Engineer: The target is a T9SS type A sorting domain-containing protein from Nitrosopumilales: MRSRSAVIEAQFDNDKLILSGAVYKTLSFSEDLFIDIFDQRGNLVNEVALKDGASGHFSKVISQPFSPGVYVAQLEYHDLIVTDFFSVN

The starting design is a 90-residue minibinder: QKEKKLQKIMDAYKEFIEEYSELTKQDMDEEDKEDLEEDFDNAKNLIERFIKYLEEKEEDEEEEEEKEDDVAFVNFLISQALKRIKKILQ

Predicted starting complex, target first:
Amino acid sequence: MRSRSAVIEAQFDNDKLILSGAVYKTLSFSEDLFIDIFDQRGNLVNEVALKDGASGHFSKVISQPFSPGVYVAQLEYHDLIVTDFFSVN
Amino acid sequence: QKEKKLQKIMDAYKEFIEEYSELTKQDMDEEDKEDLEEDFDNAKNLIERFIKYLEEKEEDEEEEEEKEDDVAFVNFLISQALKRIKKILQ
Repeated sequence: MRSRSAVIEAQFDNDKLILSGAVYKTLSFSEDLFIDIFDQRGNLVNEVALKDGASGHFSKVISQPFSPGVYVAQLEYHDLIVTDFFSVN
Repeated sequence: QKEKKLQKIMDAYKEFIEEYSELTKQDMDEEDKEDLEEDFDNAKNLIERFIKYLEEKEEDEEEEEEKEDDVAFVNFLISQALKRIKKILQ
């Protein structure tokens, strides 16, 4: 059985985006991971770095204005892609 | 109307399933097949969560532009999933 190499959860609360999850796969020390934030039409509106290869659990809080709408948070590394969506009222 | 929006989303979802089925007819090793199945299941779960979000959303008066954005969002989720699947097949 192929196990998950990462999970991501995105929640928007009180004008803050909370990105949490885990990366279970050991990554190269020379590579940074990024979480890309796309708007509902697929435009990249932010990119959040996970420093130091980010293996293990992570939690990031992003204080940035978002227009009302639905968004995607995507973590991509080689063939690993995990996504979640969040809404802004 | 809400029924029209949901029908467009279901049609896009059906097209995604059909395209995935066609892509998986290619010869590939078991590891690639497992990767494709995981990516497909993740995309399916995300689209289903979005549909549930739309069903639970209060929609007393919904603007026409908002309805089109919801359909566009599903198409975006599908395009990202197909992009990943095509990378595996390269």

What is the site?

Analyst: Binder helices 2 and 3 cover target strands carrying V70, V72, I81 and F85, bordered by loop residues including R4, Q40 and R41. Every structure and outcome here is computed, not measured.

Engineer: Do L to Y at position 46 and F to Y at position 73 raise predicted binding?

Analyst: They don't; predicted binding falls sharply. In the starting design, L46 rests against target D84 and F85, and F73 against a patch including V70, V72 and F85. The tyrosine design finds no reliable placement, and neither replacement can be blamed alone.

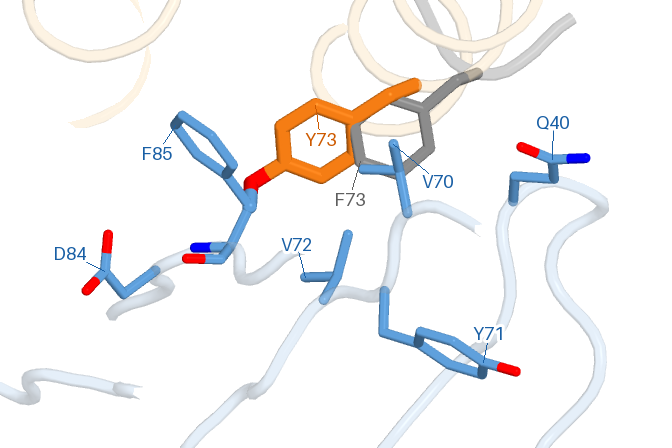
F to Y at position 73 near target V70, V72 and F85, with the old side chain gray, the new orange and target residues blue. Throughout, dashed lines are the polar contacts of just the one model drawn; the discussion ignores those that don't recur across predictions.

Engineer: Would N to D at position 42 with R to K at position 49 be expected to raise or lower binding?

Analyst: Raise it, the predictions say. Binder N42 has no steady partner, whereas D42 forms a salt bridge with target R4. K49 keeps arginine's contacts with target D84 and F85. The new charge pair may explain the gain, though it isn't isolated. This becomes the template, the best design so far.

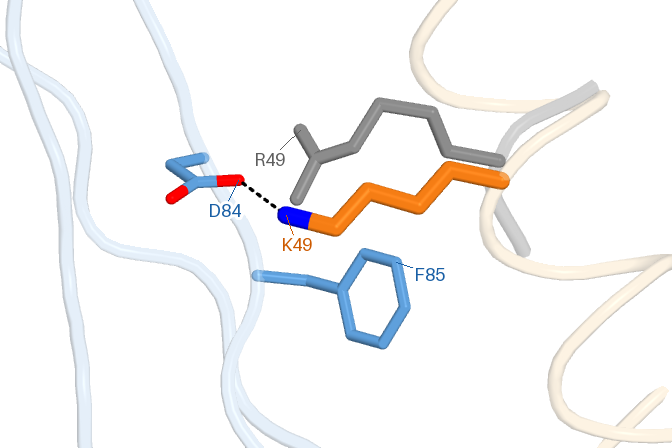
R to K at position 49, beside target D84 and F85.

Engineer: Do E to D at position 34, D to L at position 69 and D to N at position 70 make a better binder?

Analyst: Yes, as modelled. Binder 69 trades its salt bridge with target R41 for packing, plausibly along arginine's carbon chain. Binder 69 and 70 keep their hydrogen bonds to target Q40, and 34 stays unengaged. All three enter the template, sharing the credit.

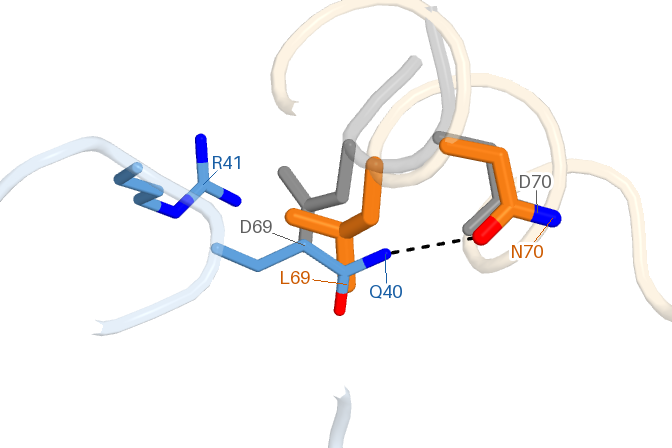
D to L at position 69 and D to N at position 70, beside target Q40 and R41.

Engineer: Are L to H at position 69 and F to L at position 73 likely to be harmful?

Analyst: Yes, likely very harmful. H69 hydrogen-bonds to target Q40 and R41, but L73 keeps only target V70 and V72 from phenylalanine's patch. The binder shifts, and its D42 loses hydrogen bonds to target T83. The template stands.

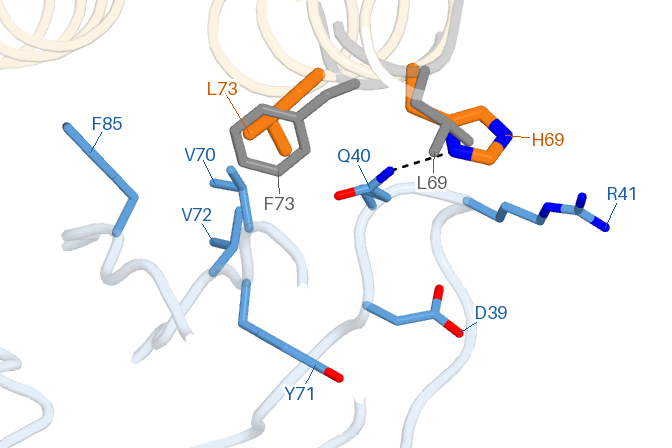
L to H at position 69 and F to L at position 73, near target Q40, R41, V70 and V72.

Engineer: What would you expect from K to R at position 87?

Analyst: Much weaker predicted binding. Neither side chain touches the target steadily. Elsewhere, binder D42 loses its bonds to target T83, but the local contacts offer no explanation.

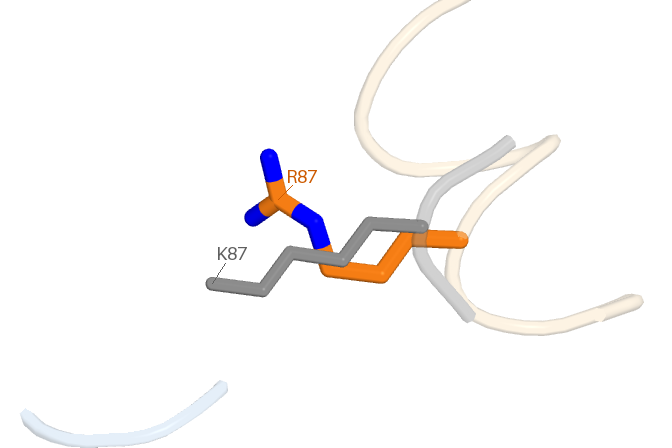
K to R at position 87, with no target residue near enough to draw.

Engineer: Does L to D at position 46 compromise recognition?

Analyst: Yes, severely, by prediction. L46 lies against target T83, D84 and F85, while the aspartate design has no dependable pose. Burying a charge beside the acidic D84 is presumably costly.

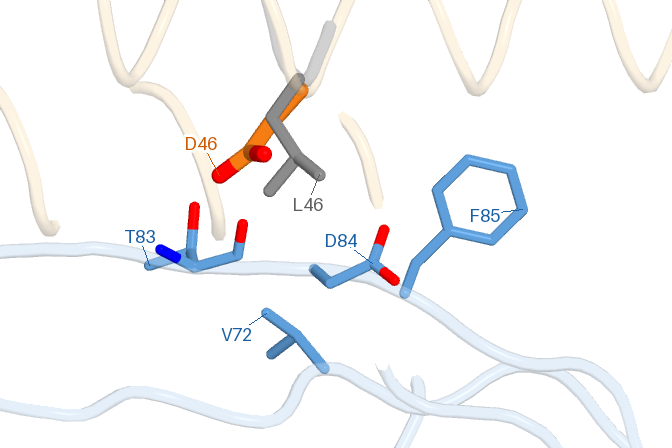
L to D at position 46, overlaid on the template's pose near target T83, D84 and F85.

Engineer: Is A to L at position 72 predicted to raise binding?

Analyst: It isn't; computed binding drops steeply. Alanine grazes target Q40, and leucine only brushes Q40 and R41. Extra bulk may disturb the fit, but such light contacts leave the cause unclear.

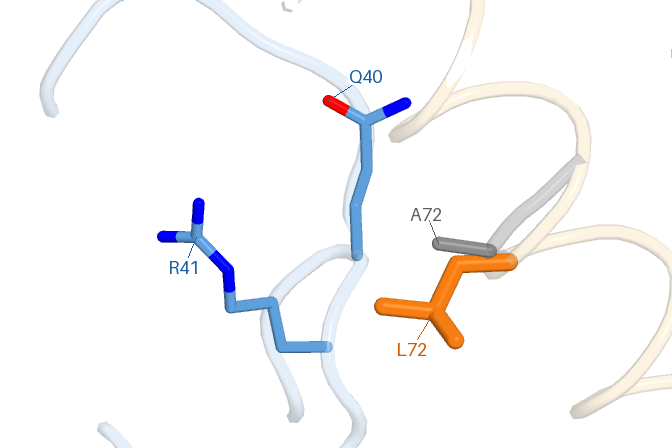
A to L at position 72, near target Q40 and R41.

Engineer: Which way would D to E at position 39 with L to M at position 69 move predicted binding?

Analyst: Down, most likely. Either acid at 39 scarcely reaches target D79 and I81. M69 keeps the backbone hydrogen bond to target Q40 but packs there instead of on R41, which may contribute.

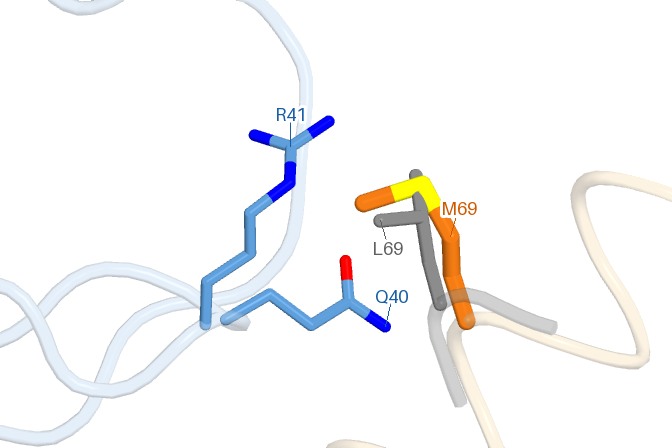
L to M at position 69, beside target Q40 and R41.

Engineer: Does L to S at position 46 make a better binder?

Analyst: No, a far worse one in the model. Serine hydrogen-bonds to target T83 but gives up leucine's packing. With the aspartate and tyrosine designs, this suggests the spot suits a medium-sized, nonpolar side chain.

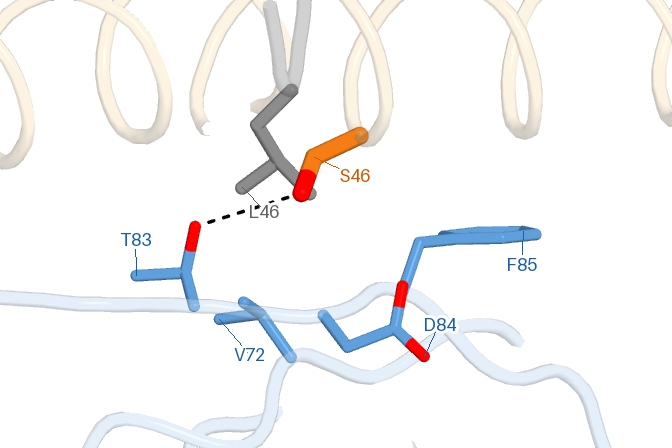
L to S at position 46, near target T83, D84 and F85.

Engineer: Is F to T at position 73 likely to be harmful?

Analyst: No, likely beneficial, and it joins the template. Threonine surrenders the broad aromatic packing and hydrogen-bonds to target Q40. The binder shifts: its Y53 reaches target V70, its F76 meets V72, and its E65 pairs with R41. A small polar residue may allow better seating; leucine also shifts the pose, but cannot make that side-chain bond.

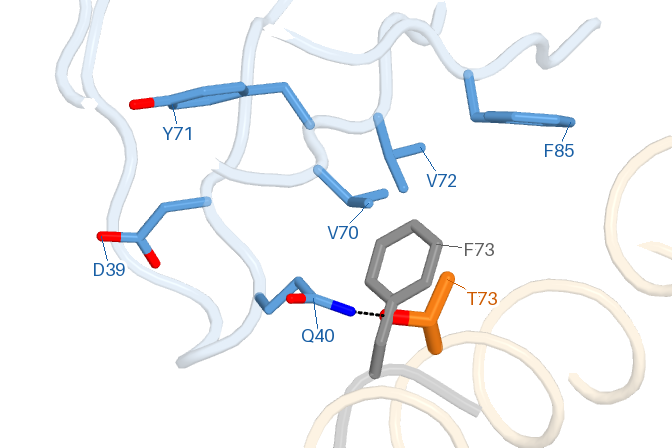
F to T at position 73, near target Q40, V70, V72 and F85.

Engineer: What should A to S at position 72, R to Y at position 84 and K to R at position 86 do?

Analyst: They are expected to weaken binding greatly. Binder Y84 still packs against target I81 but loses arginine's hydrogen bond to its backbone. Binder 72 still only skims target Q40, and 86 remains unengaged, so the contacts explain little of the drop's size.

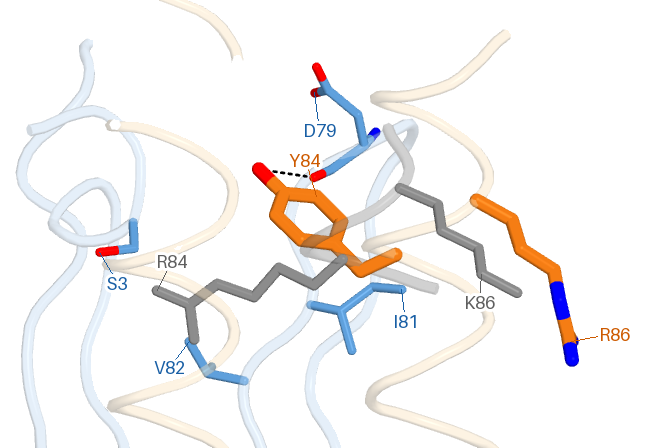
R to Y at position 84 and K to R at position 86, near target D79, I81 and V82.

Engineer: Does D to I at position 39 compromise recognition?

Analyst: Yes, predicted recognition suffers. Neither residue holds a steady target contact, so the interface doesn't show why.

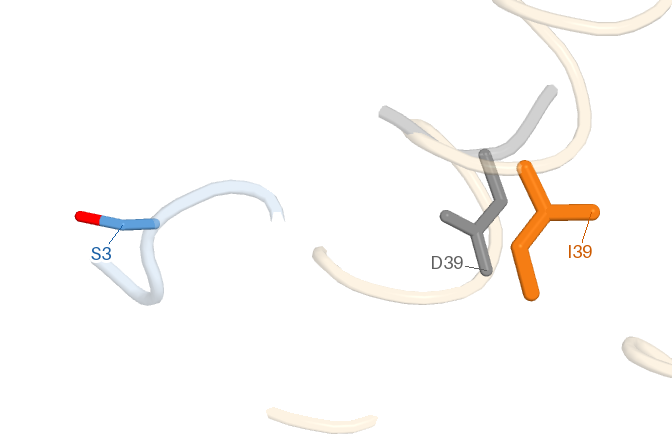
D to I at position 39, near target S3.

Engineer: Do Y to H at position 53, E to D at position 65 and K to E at position 83 raise computed binding?

Analyst: They don't; they are expected to lower it. H53 keeps target F85 but loses V70 and S87. The shorter D65 drops the salt bridge to target R41, and binder E83 puts like charge beside target E76, formerly lysine's partner. Any could contribute.

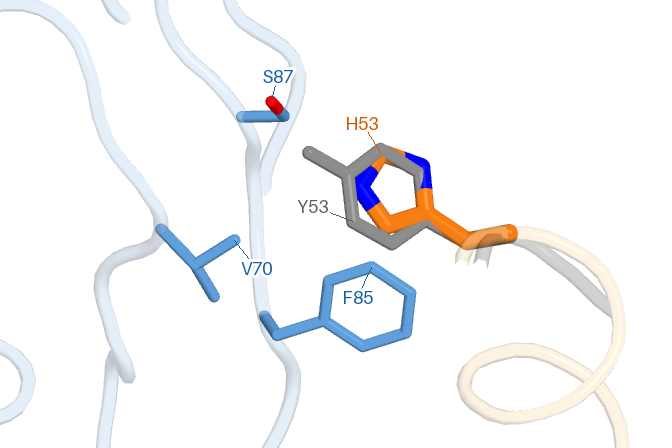
Y to H at position 53, near target V70, F85 and S87.

Engineer: Relative to the template, would D to K at position 35 be expected to raise or lower binding?

Analyst: Neither; predicted binding stays about the same. Aspartate just brushes target R2 and S3, and lysine only S3, so this edge seems to tolerate either charge. The template keeps D35.

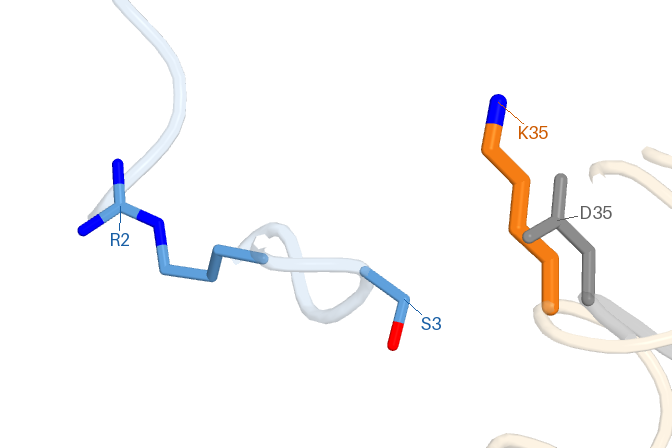
D to K at position 35, near target R2 and S3.

Engineer: Does R to Y at position 84, alone, make a better binder?

Analyst: No, a worse one, as computed. Tyrosine hydrogen-bonds to target E76 and adds packing on E76 and D79, but loses the bond to I81's backbone. Binder K83 and K87 also lose packing. The new contacts apparently don't repay those losses.

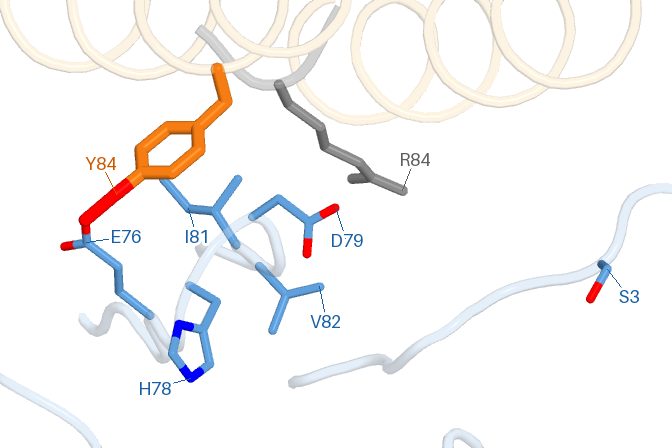
R to Y at position 84, near target E76, D79 and I81.

Engineer: Are D to N at position 42, N to L at position 70 and T to F at position 73 likely to be harmful?

Analyst: Yes, likely very harmful, and no trustworthy pose emerges. Together they remove the charge that pairs with target R4 and both side chains that hydrogen-bond to target Q40, though their separate costs are unknown.

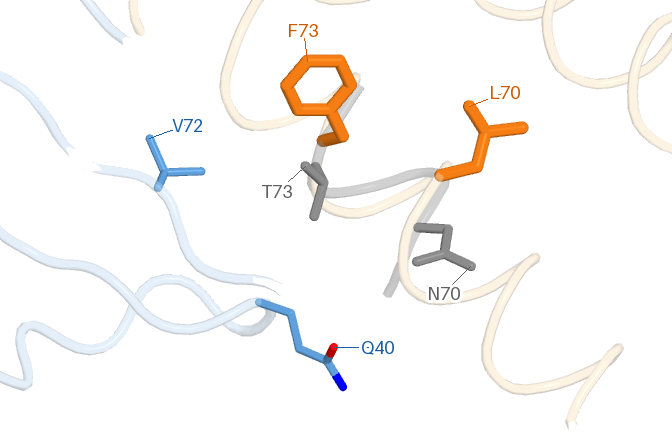
N to L at position 70 and T to F at position 73, near target Q40 and V72.

Engineer: What would you expect from D to E at position 39, F to L at position 50 and E to N at position 65?

Analyst: A large loss of modelled binding. L50 keeps target F85 but no longer reaches V70, neutral N65 loses the salt bridge to target R41, and 39 stays unengaged. Either lost contact could matter.

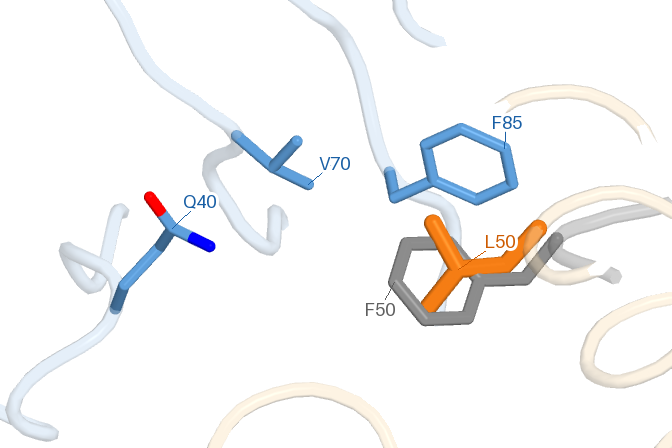
F to L at position 50, near target V70 and F85.

Engineer: Do E to L at position 31, Q to S at position 80 and K to R at position 87 compromise recognition?

Analyst: Yes, heavily, in the prediction. Binder 31 loses target M1, and S80 keeps the hydrogen bond to target Q74 without glutamine's packing. R87 trades a salt bridge with target D79 for one with E76 and bonds to H78's backbone. The blame can't be divided.

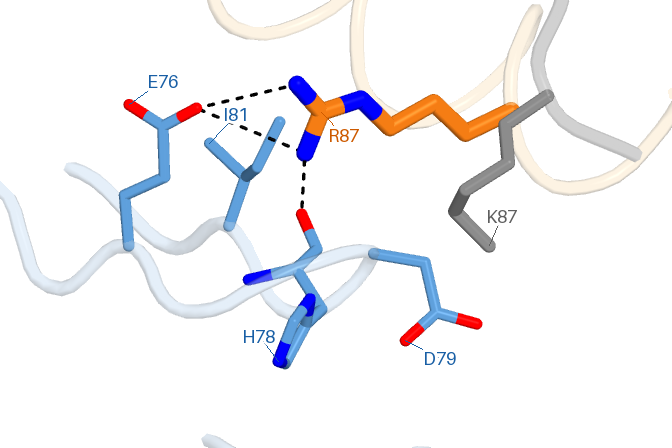
K to R at position 87, near target E76, H78 and D79.

Engineer: Which design is best overall?

Analyst: The template carrying D34, D42, K49, L69, N70 and T73, predicted to bind far better than the start, with a confidently modelled interface: QKEKKLQKIMDAYKEFIEEYSELTKQDMDEEDKDDLEEDFDDAKNLIEKFIKYLEEKEEDEEEEEEKELNVATVNFLISQALKRIKKILQ

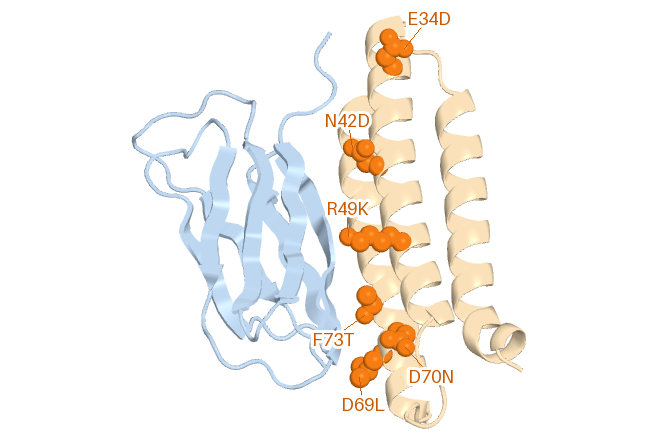
The final complex, with the target pale blue, the binder pale orange and side chains differing from the start as orange spheres.

Engineer: What does this target want from a binder?

Analyst: The predictions favor leucine at binder 46 and aromatics at 50 and 53, covering target F85 and V70. Around target Q40 and R41 they favor leucine at 69 and compact hydrogen-bonding residues at 70 and 73. Complementary charges ring that core: binder D42 with target R4, K49 with D84, E65 with R41, K83 with E76 and K87 with D79. Binder Q80 bonds to target Q74, and binder R84 to I81's backbone.

Single replacements argue against aspartate or serine at binder 46, leucine at 72, isoleucine at 39, tyrosine at 84 and arginine at 87. Preferences at 42, 49, 50, 53, 65, 69, 70, 80 and 83 are less certain, because those replacements come only in groups.